Designing a minibinder against a DUF6883 domain

The target is a DUF6883 domain-containing protein from Cytophagales.

Target sequence: MHLPNFSNAYIDLKKLSEYCLNDDHPIGKYKARLFKSALNISKEHATILKNEILRKLPTSEAALGGKDHFGIRYSVNIKIVIFEKEAKVCTAWIIKEGESFPRLTSCYIKK

Starting binder: GPPMTDEEVYDLALDLMRMMKQMSEKELQAMVEENRGNPKFQQLVKAYIKIKRKYGDQDKEVFKEFFKEVRRIMNQ

Co-folded model of the target and the binder:
Amino acid sequence: MHLPNFSNAYIDLKKLSEYCLNDDHPIGKYKARLFKSALNISKEHATILKNEILRKLPTSEAALGGKDHFGIRYSVNIKIVIFEKEAKVCTAWIIKEGESFPRLTSCYIKK
Amino acid sequence: GPPMTDEEVYDLALDLMRMMKQMSEKELQAMVEENRGNPKFQQLVKAYIKIKRKYGDQDKEVFKEFFKEVRRIMNQ
């Protein structure tokens, strides 16, 4: 299956630049170090990562993660190539109760 | 800062559990040692180790207990 309504998928750029790719973030820095080592990207490349995730959604297999109090969750493992480096990036999504489009909740390098 | 909402806690707990599930206990212990200047993060990793030891691969029980710990630690 594909991520439902992937053409309207929403990525808050700050979730990438200030958390996932921010090696100064007190919690997110572990994720940021893996992104740097695997793809040579940091917080200044947040837009590049966002665009690559969105571009790959139409051709990427989504897995249903389940329904909870907040909505329906999905994961999408995406092969990302940036700066001639390749890595598997796991992206996690929610379609919130009362909404119709997926929001990125997390992304990280999958070993 | 302001306390995290249950939704924010839920998202953080899922995020952390997905990443840490890929790691051995030795790797998690090293992560604790590497973060001496970040006591909340150390507490989160230590909590995950303890819960994982108790429940093993029972992912629903691990997540349920980890969510409670994330809420407690982050809202101290």

Every structure and binding outcome described here was computed rather than measured.

The first variant, D11Q+D15F, came out far behind the starting design in the prediction. The binder's Asp11 had formed a salt bridge with target Arg73, while its Asp15 paired with target Lys31 and hydrogen-bonded to Tyr19 and Ser106. The variant could not be placed reliably, plausibly because this basic, polar patch lost both acidic partners. The starting design remained the parent.

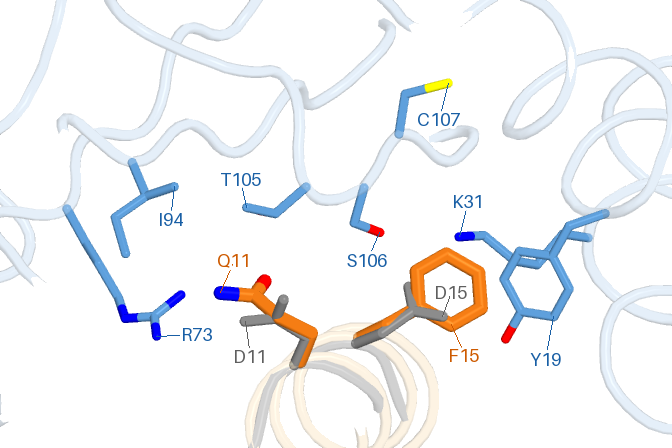
D11Q+D15F laid onto the parent's pose, with old side chains gray, new ones orange and target residues, including Tyr19, Lys31, Arg73 and Ser106, blue. Only one of the repeated predictions is pictured each time, with dashes for its possible hydrogen bonds; the text goes by what most predictions agree on, which may be fewer bonds.

M31L+N38E came out ahead and became the parent. Leucine lay against target Tyr30, as methionine had. In a binder loop, Glu38 gave up asparagine's hydrogen bond to the target's Pro26 backbone but formed a salt bridge with its Lys29. That charge pairing may explain the gain, although neither replacement was tested alone.

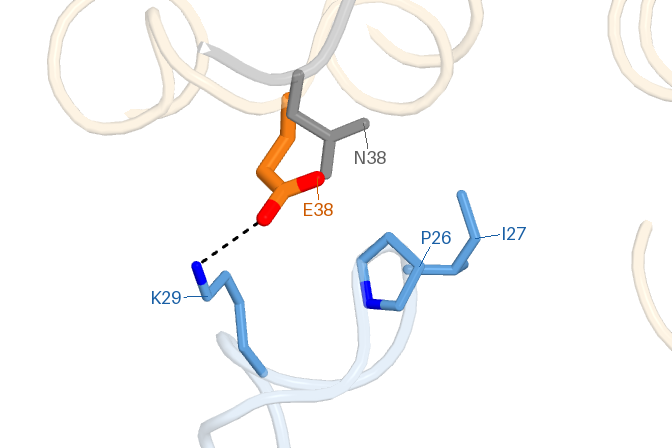
N38E beside target Pro26, Ile27 and Lys29.

L31M+N35A finished level with the parent and was not kept. Both new side chains, in the second helix, only grazed target Tyr30, loosening the contact leucine had made. A new salt bridge between binder Glu34 and target Arg33 may have compensated.

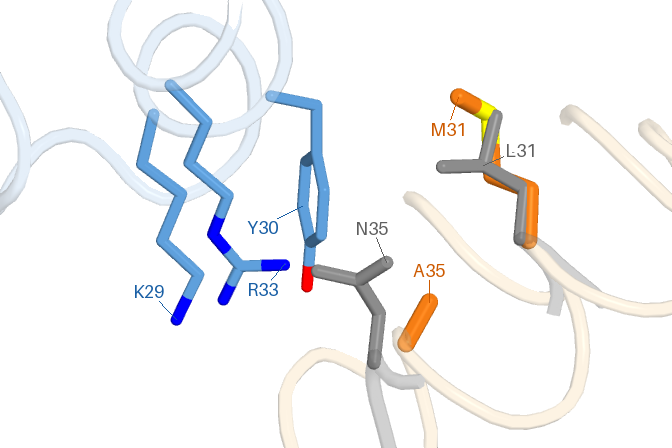
L31M+N35A near target Lys29, Tyr30 and Arg33.

With R18G+M19G, the design moved ahead in the prediction, and both glycines were carried forward. In the binder's first helix, Arg18 had rested on target Tyr108, and Met19 on target Tyr30, Lys31 and Tyr108. The glycines kept little of this, so their contacts do not explain the gain. Removing a positive charge near a lysine-rich surface may have helped.

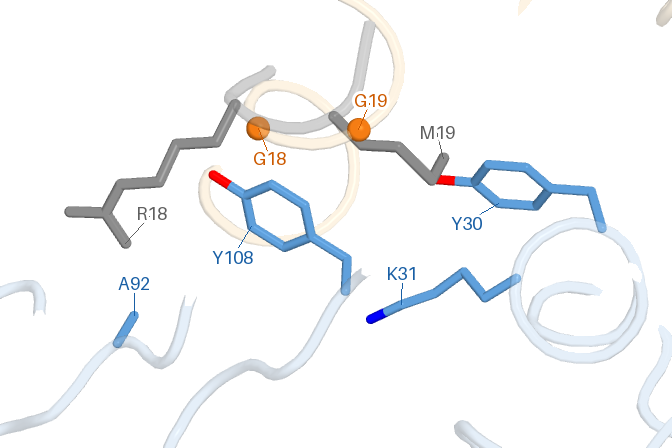
R18G+M19G facing target Tyr30, Lys31 and Tyr108.

E7W+M20V fell far behind. Binder Glu7 had touched target Phe70 and paired with Lys96; tryptophan spread across both and reached target Ile94. Meanwhile, target Arg73 lost its salt bridge to binder Asp11 and its packing with binder Tyr10, suggesting that the bulky ring disturbed its neighbours. The binder's Val20 hardly reached the target.

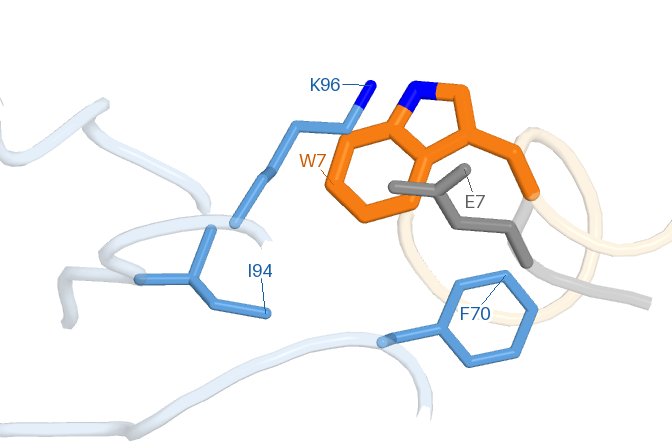
E7W with target Phe70, Ile94 and Lys96.

The variant E7W+F41N also came out far behind. The binder shifted, and the same contacts with target Arg73 disappeared. In the third helix, Phe41 had covered target Ile27 and Tyr30, whereas asparagine met Pro26 and Ile27. The repeated pattern casts suspicion on tryptophan, without isolating it.

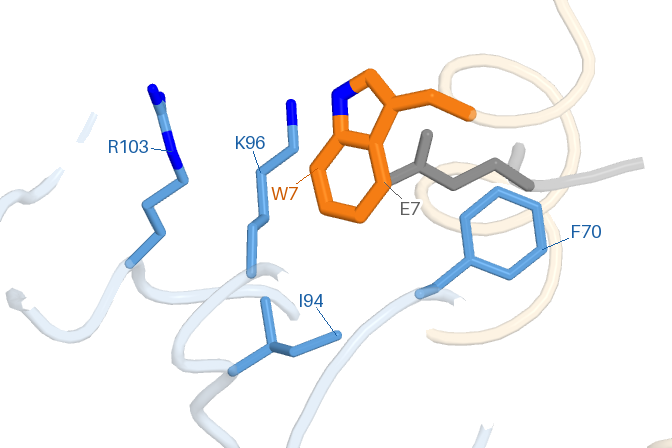
E7W among target Phe70, Ile94, Lys96 and Arg103.

G18L+Q22I came out behind the parent. Both new side chains leaned on target Tyr108, but isoleucine could not reproduce the hydrogen bonds from binder Gln22 to the backbone of target Ile109 and Lys111. Extra hydrophobic contact was evidently not enough. Bulk at position 18 or a branched residue in the helix at 22 may have been the cost.

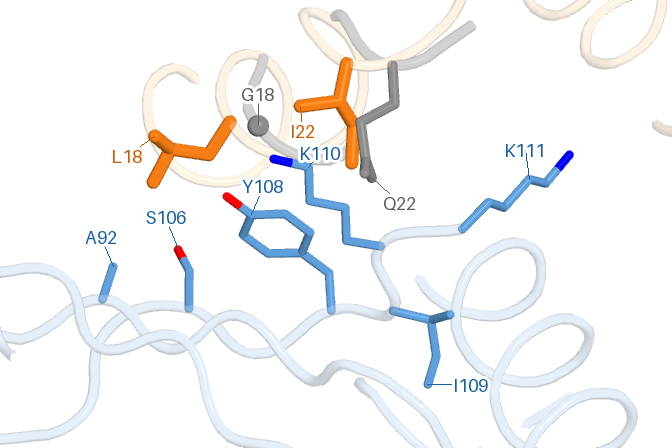
G18L+Q22I alongside target Tyr108, Ile109, Lys110 and Lys111.

Y10H+G19M+M23Y+N35A came out ahead in the prediction and became the parent. Binder His10 retained tyrosine's contacts with target Asp68 and Phe70 and hydrogen-bonded to Arg73. The restored Met19 lay against target Lys31 and Tyr108, Tyr23 made fuller contact with target Lys111, and Ala35 stayed peripheral. The backbone of binder Gly18 also gained a hydrogen bond to target Tyr108, and binder Glu34 paired with target Arg33. No single replacement can take the credit.

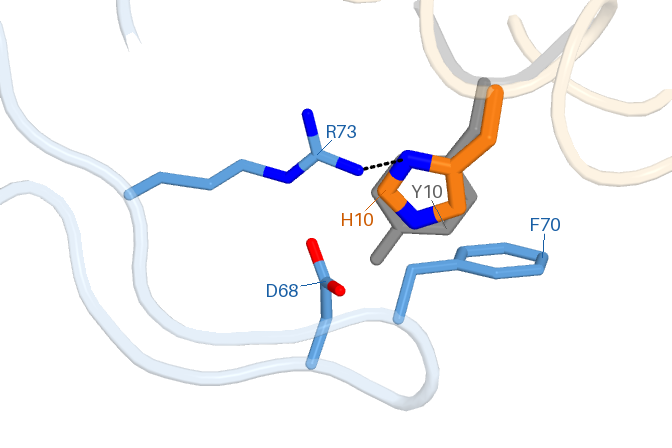
Y10H beside target Asp68, Phe70 and Arg73.

H10Y+F41M left the prediction about unchanged, so the parent stayed. Tyrosine still met target Asp68 and Phe70 but lacked histidine's hydrogen bond to Arg73, suggesting that this bond was dispensable. Methionine covered target Ile27 and Tyr30 much as phenylalanine had.

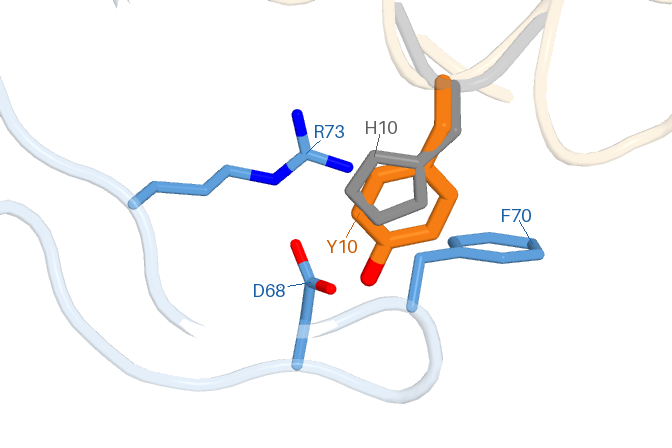
H10Y beside target Asp68, Phe70 and Arg73.

D6I+E7Y+E27Q+E38D ended level and was set aside. The binder's Tyr7 and Gln27 gave up salt bridges to target Lys96 and Lys111, respectively. Its Ile6 gained contact with target Phe70, and Asp38 kept the pairing with target Lys29 while adding a hydrogen bond to Tyr30. Either gains offset losses or those two bridges mattered little.

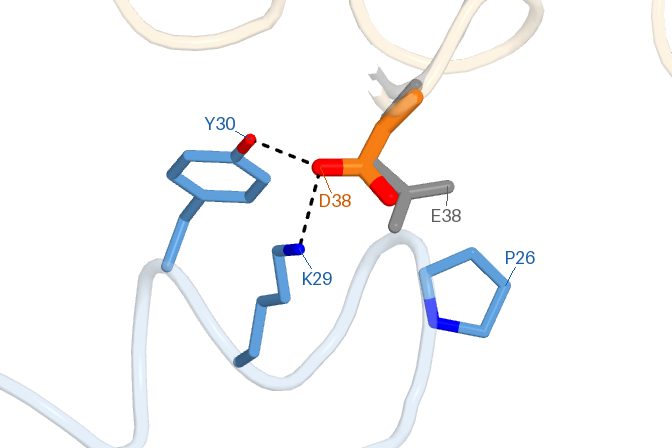
E38D near target Pro26, Lys29 and Tyr30.

The prediction put L31P+L44I behind. Proline lost the contact between binder Leu31 and target Tyr30, while position 44 remained at the fringe of target Ile27. Proline is the likelier cause, since it also interrupts the backbone hydrogen bonding of a helix.

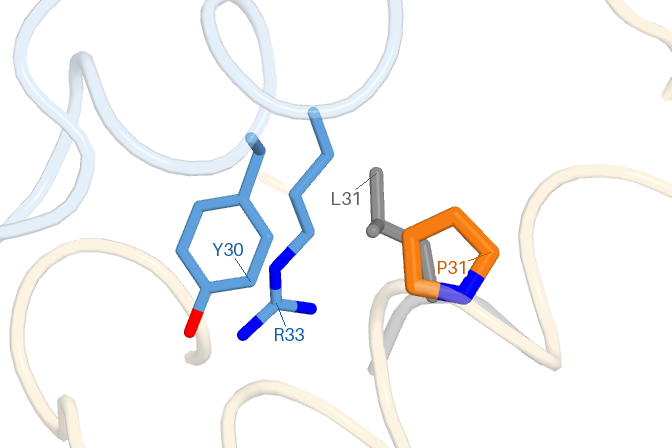
L31P opposite target Tyr30 and Arg33.

D11E+Y23F kept pace with the parent without displacing it. The longer acid at binder position 11 switched its salt bridge from target Arg73 to Lys15 and touched Thr105, apparently an adequate exchange. Phenylalanine preserved the contact with target Lys111, so the hydroxyl of binder Tyr23 seemed unnecessary.

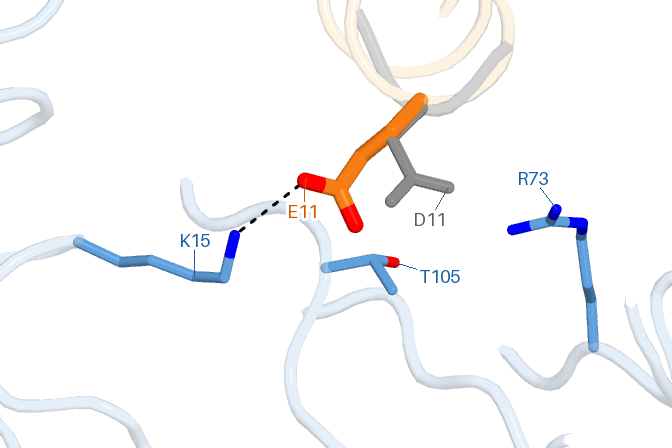
D11E with target Lys15, Arg73 and Thr105.

D15Q+Y23E landed far behind. Glutamine still hydrogen-bonded to target Tyr19 and Ser106, but offered target Lys31 only a hydrogen bond in place of a salt bridge. Binder Glu23 gained a salt bridge to target Lys111, while binder Gly18 and Gln22 lost contacts with target Tyr108. The missing charge at position 15 is a plausible cause, though losing the ring at 23 may have contributed.

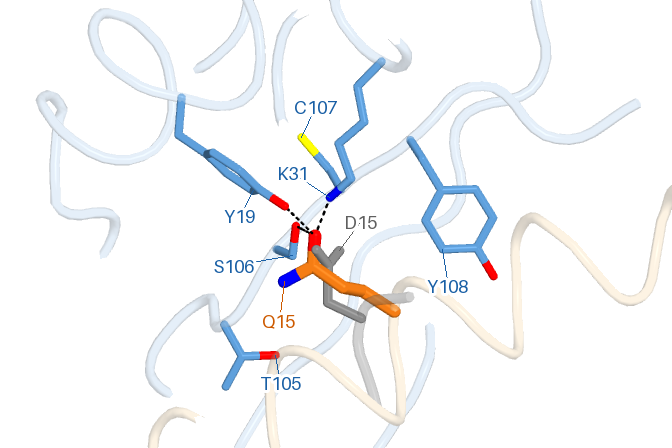
D15Q among target Tyr19, Lys31, Ser106 and Tyr108.

L14W+D15N+Y23E+E38Y likewise came out far behind. Binder Leu14 had touched target Arg73; tryptophan instead lay across Cys90, Ala92, Ser106 and Tyr108. The binder's Asn15 and Tyr38 made hydrogen bonds where acids had paired with target Lys31 and Lys29, although Glu23 again paired with target Lys111. Binder His10 also left target Asp68 and Phe70. Lost charge pairs and added bulk could both have hurt.

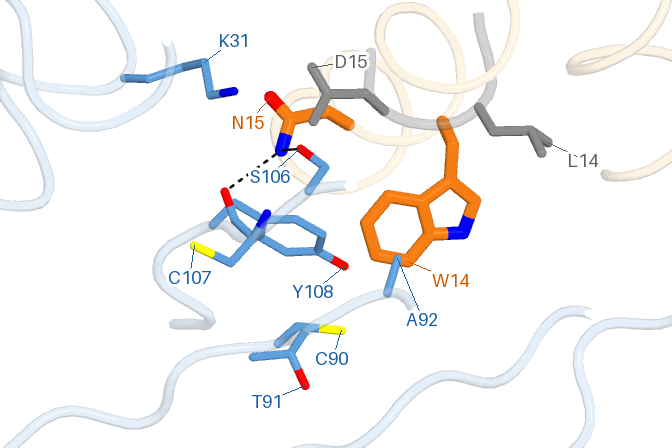
L14W+D15N against target Lys31, Cys90, Ala92, Ser106 and Tyr108.

For D6F+Q22W the outcome was level, and the parent was retained. Binder Phe6 settled against target Phe70, which aspartate had only skimmed. Tryptophan kept glutamine's contacts with target Tyr108 and Lys110 but lost its hydrogen bonds to the target backbone, which therefore appeared replaceable in this combination.

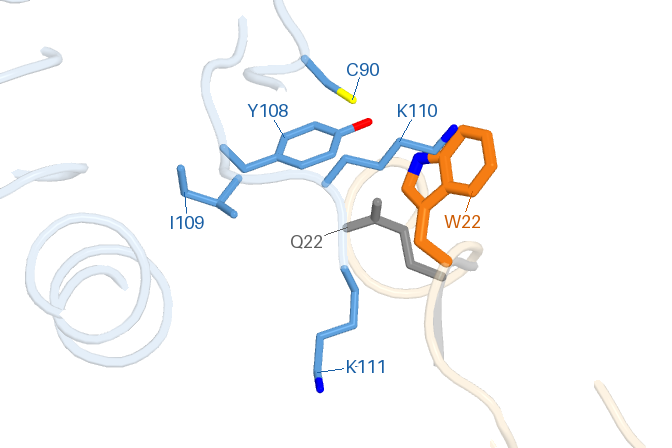
Q22W beside target Tyr108, Ile109, Lys110 and Lys111.

D6K+E34R made no appreciable difference and was not adopted. Binder Lys6 reached target Phe70, while the charge reversal at 34 removed the salt bridge to target Arg33. That bridge probably contributed little to predicted binding.

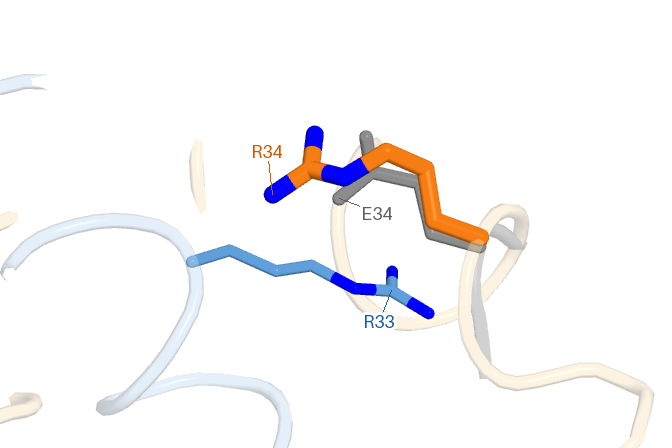
E34R near target Arg33.

H10Y+D15G+F41L+M74K dropped far behind in the prediction. Glycine erased the bonds from binder Asp15 to target Tyr19, Lys31 and Ser106, and tyrosine lost the hydrogen bond to target Arg73. The binder's Leu41 and Lys74 scarcely met target Ile27, which both their predecessors had covered. Polar and hydrophobic contacts weakened together, so their effects cannot be separated.

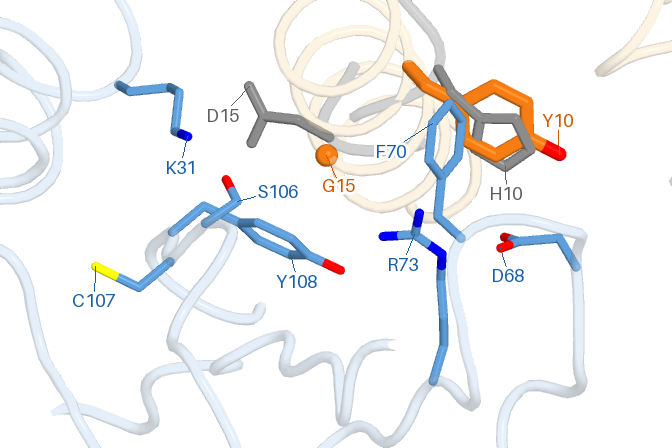
H10Y+D15G with target Lys31, Asp68, Phe70, Arg73 and Ser106.

E38D+Q42R came out even with the parent and was not kept. The shorter acid preserved the salt bridge to target Lys29 and added a hydrogen bond to Tyr30, suggesting that either acid suits this binder loop. Position 42 made no lasting target contact before or after.

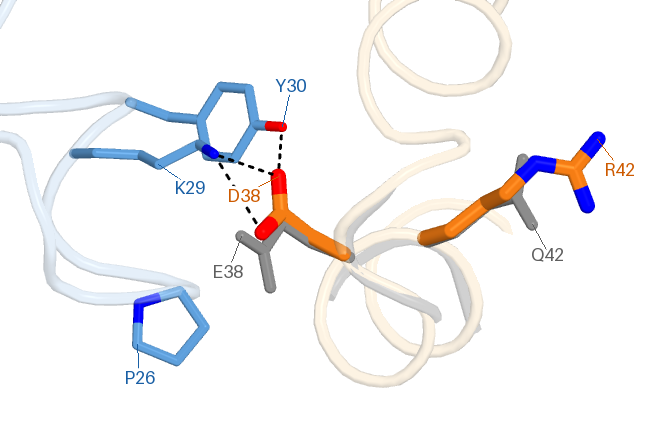
E38D+Q42R with target Pro26, Lys29 and Tyr30.

The best design overall carried Y10H+R18G+M23Y+L31 from M31L+N35A+N38E, with Met19 restored, and came out far ahead of the start in the prediction, with a confidently modelled interface.

Final binder: GPPMTDEEVHDLALDLMGMMKQYSEKELQALVEEARGEPKFQQLVKAYIKIKRKYGDQDKEVFKEFFKEVRRIMNQ

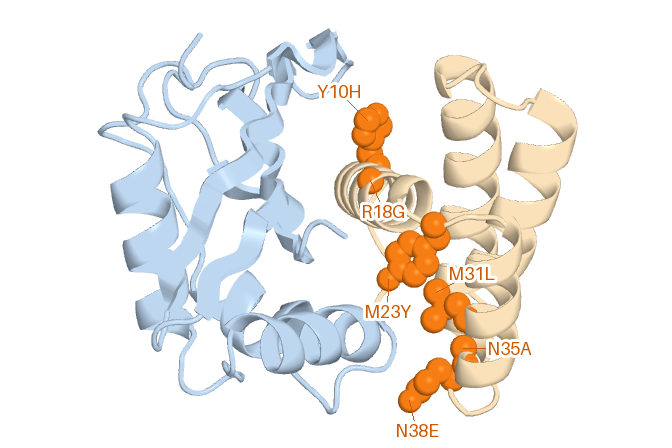
The final complex, with the target pale blue, the binder pale orange and side chains that differ from the start as orange spheres.

Against this target, the predictions favor a binder whose first helix presents acids to a basic surface. The strongest case is for Asp15, facing target Tyr19, Lys31 and Ser106: every variant that replaced it fell far behind, although each carried other replacements too. Along the same helix, they favor histidine or tyrosine at 10 against target Asp68 and Phe70, an acid at 11, and leucine at 14 beside target Arg73. Binder Gly18, Met19 and Gln22 suit the region around target Tyr108, with tryptophan tolerated at 22, and an aromatic ring at 23 suits target Lys111.

Beyond that helix, the predictions favor an acid at binder position 38 for target Lys29, and hydrophobic side chains at 31, 41 and 74 to cover target Ile27 and Tyr30. The salt bridges from binder positions 7, 27 and 34 appear more negotiable. Judging from the combinations that fell behind, the things to avoid are an uncharged residue at 15, tryptophan at 7 or 14, leucine at 18 together with isoleucine at 22, glutamate at 23, proline at 31, and polar side chains at 41 or 74.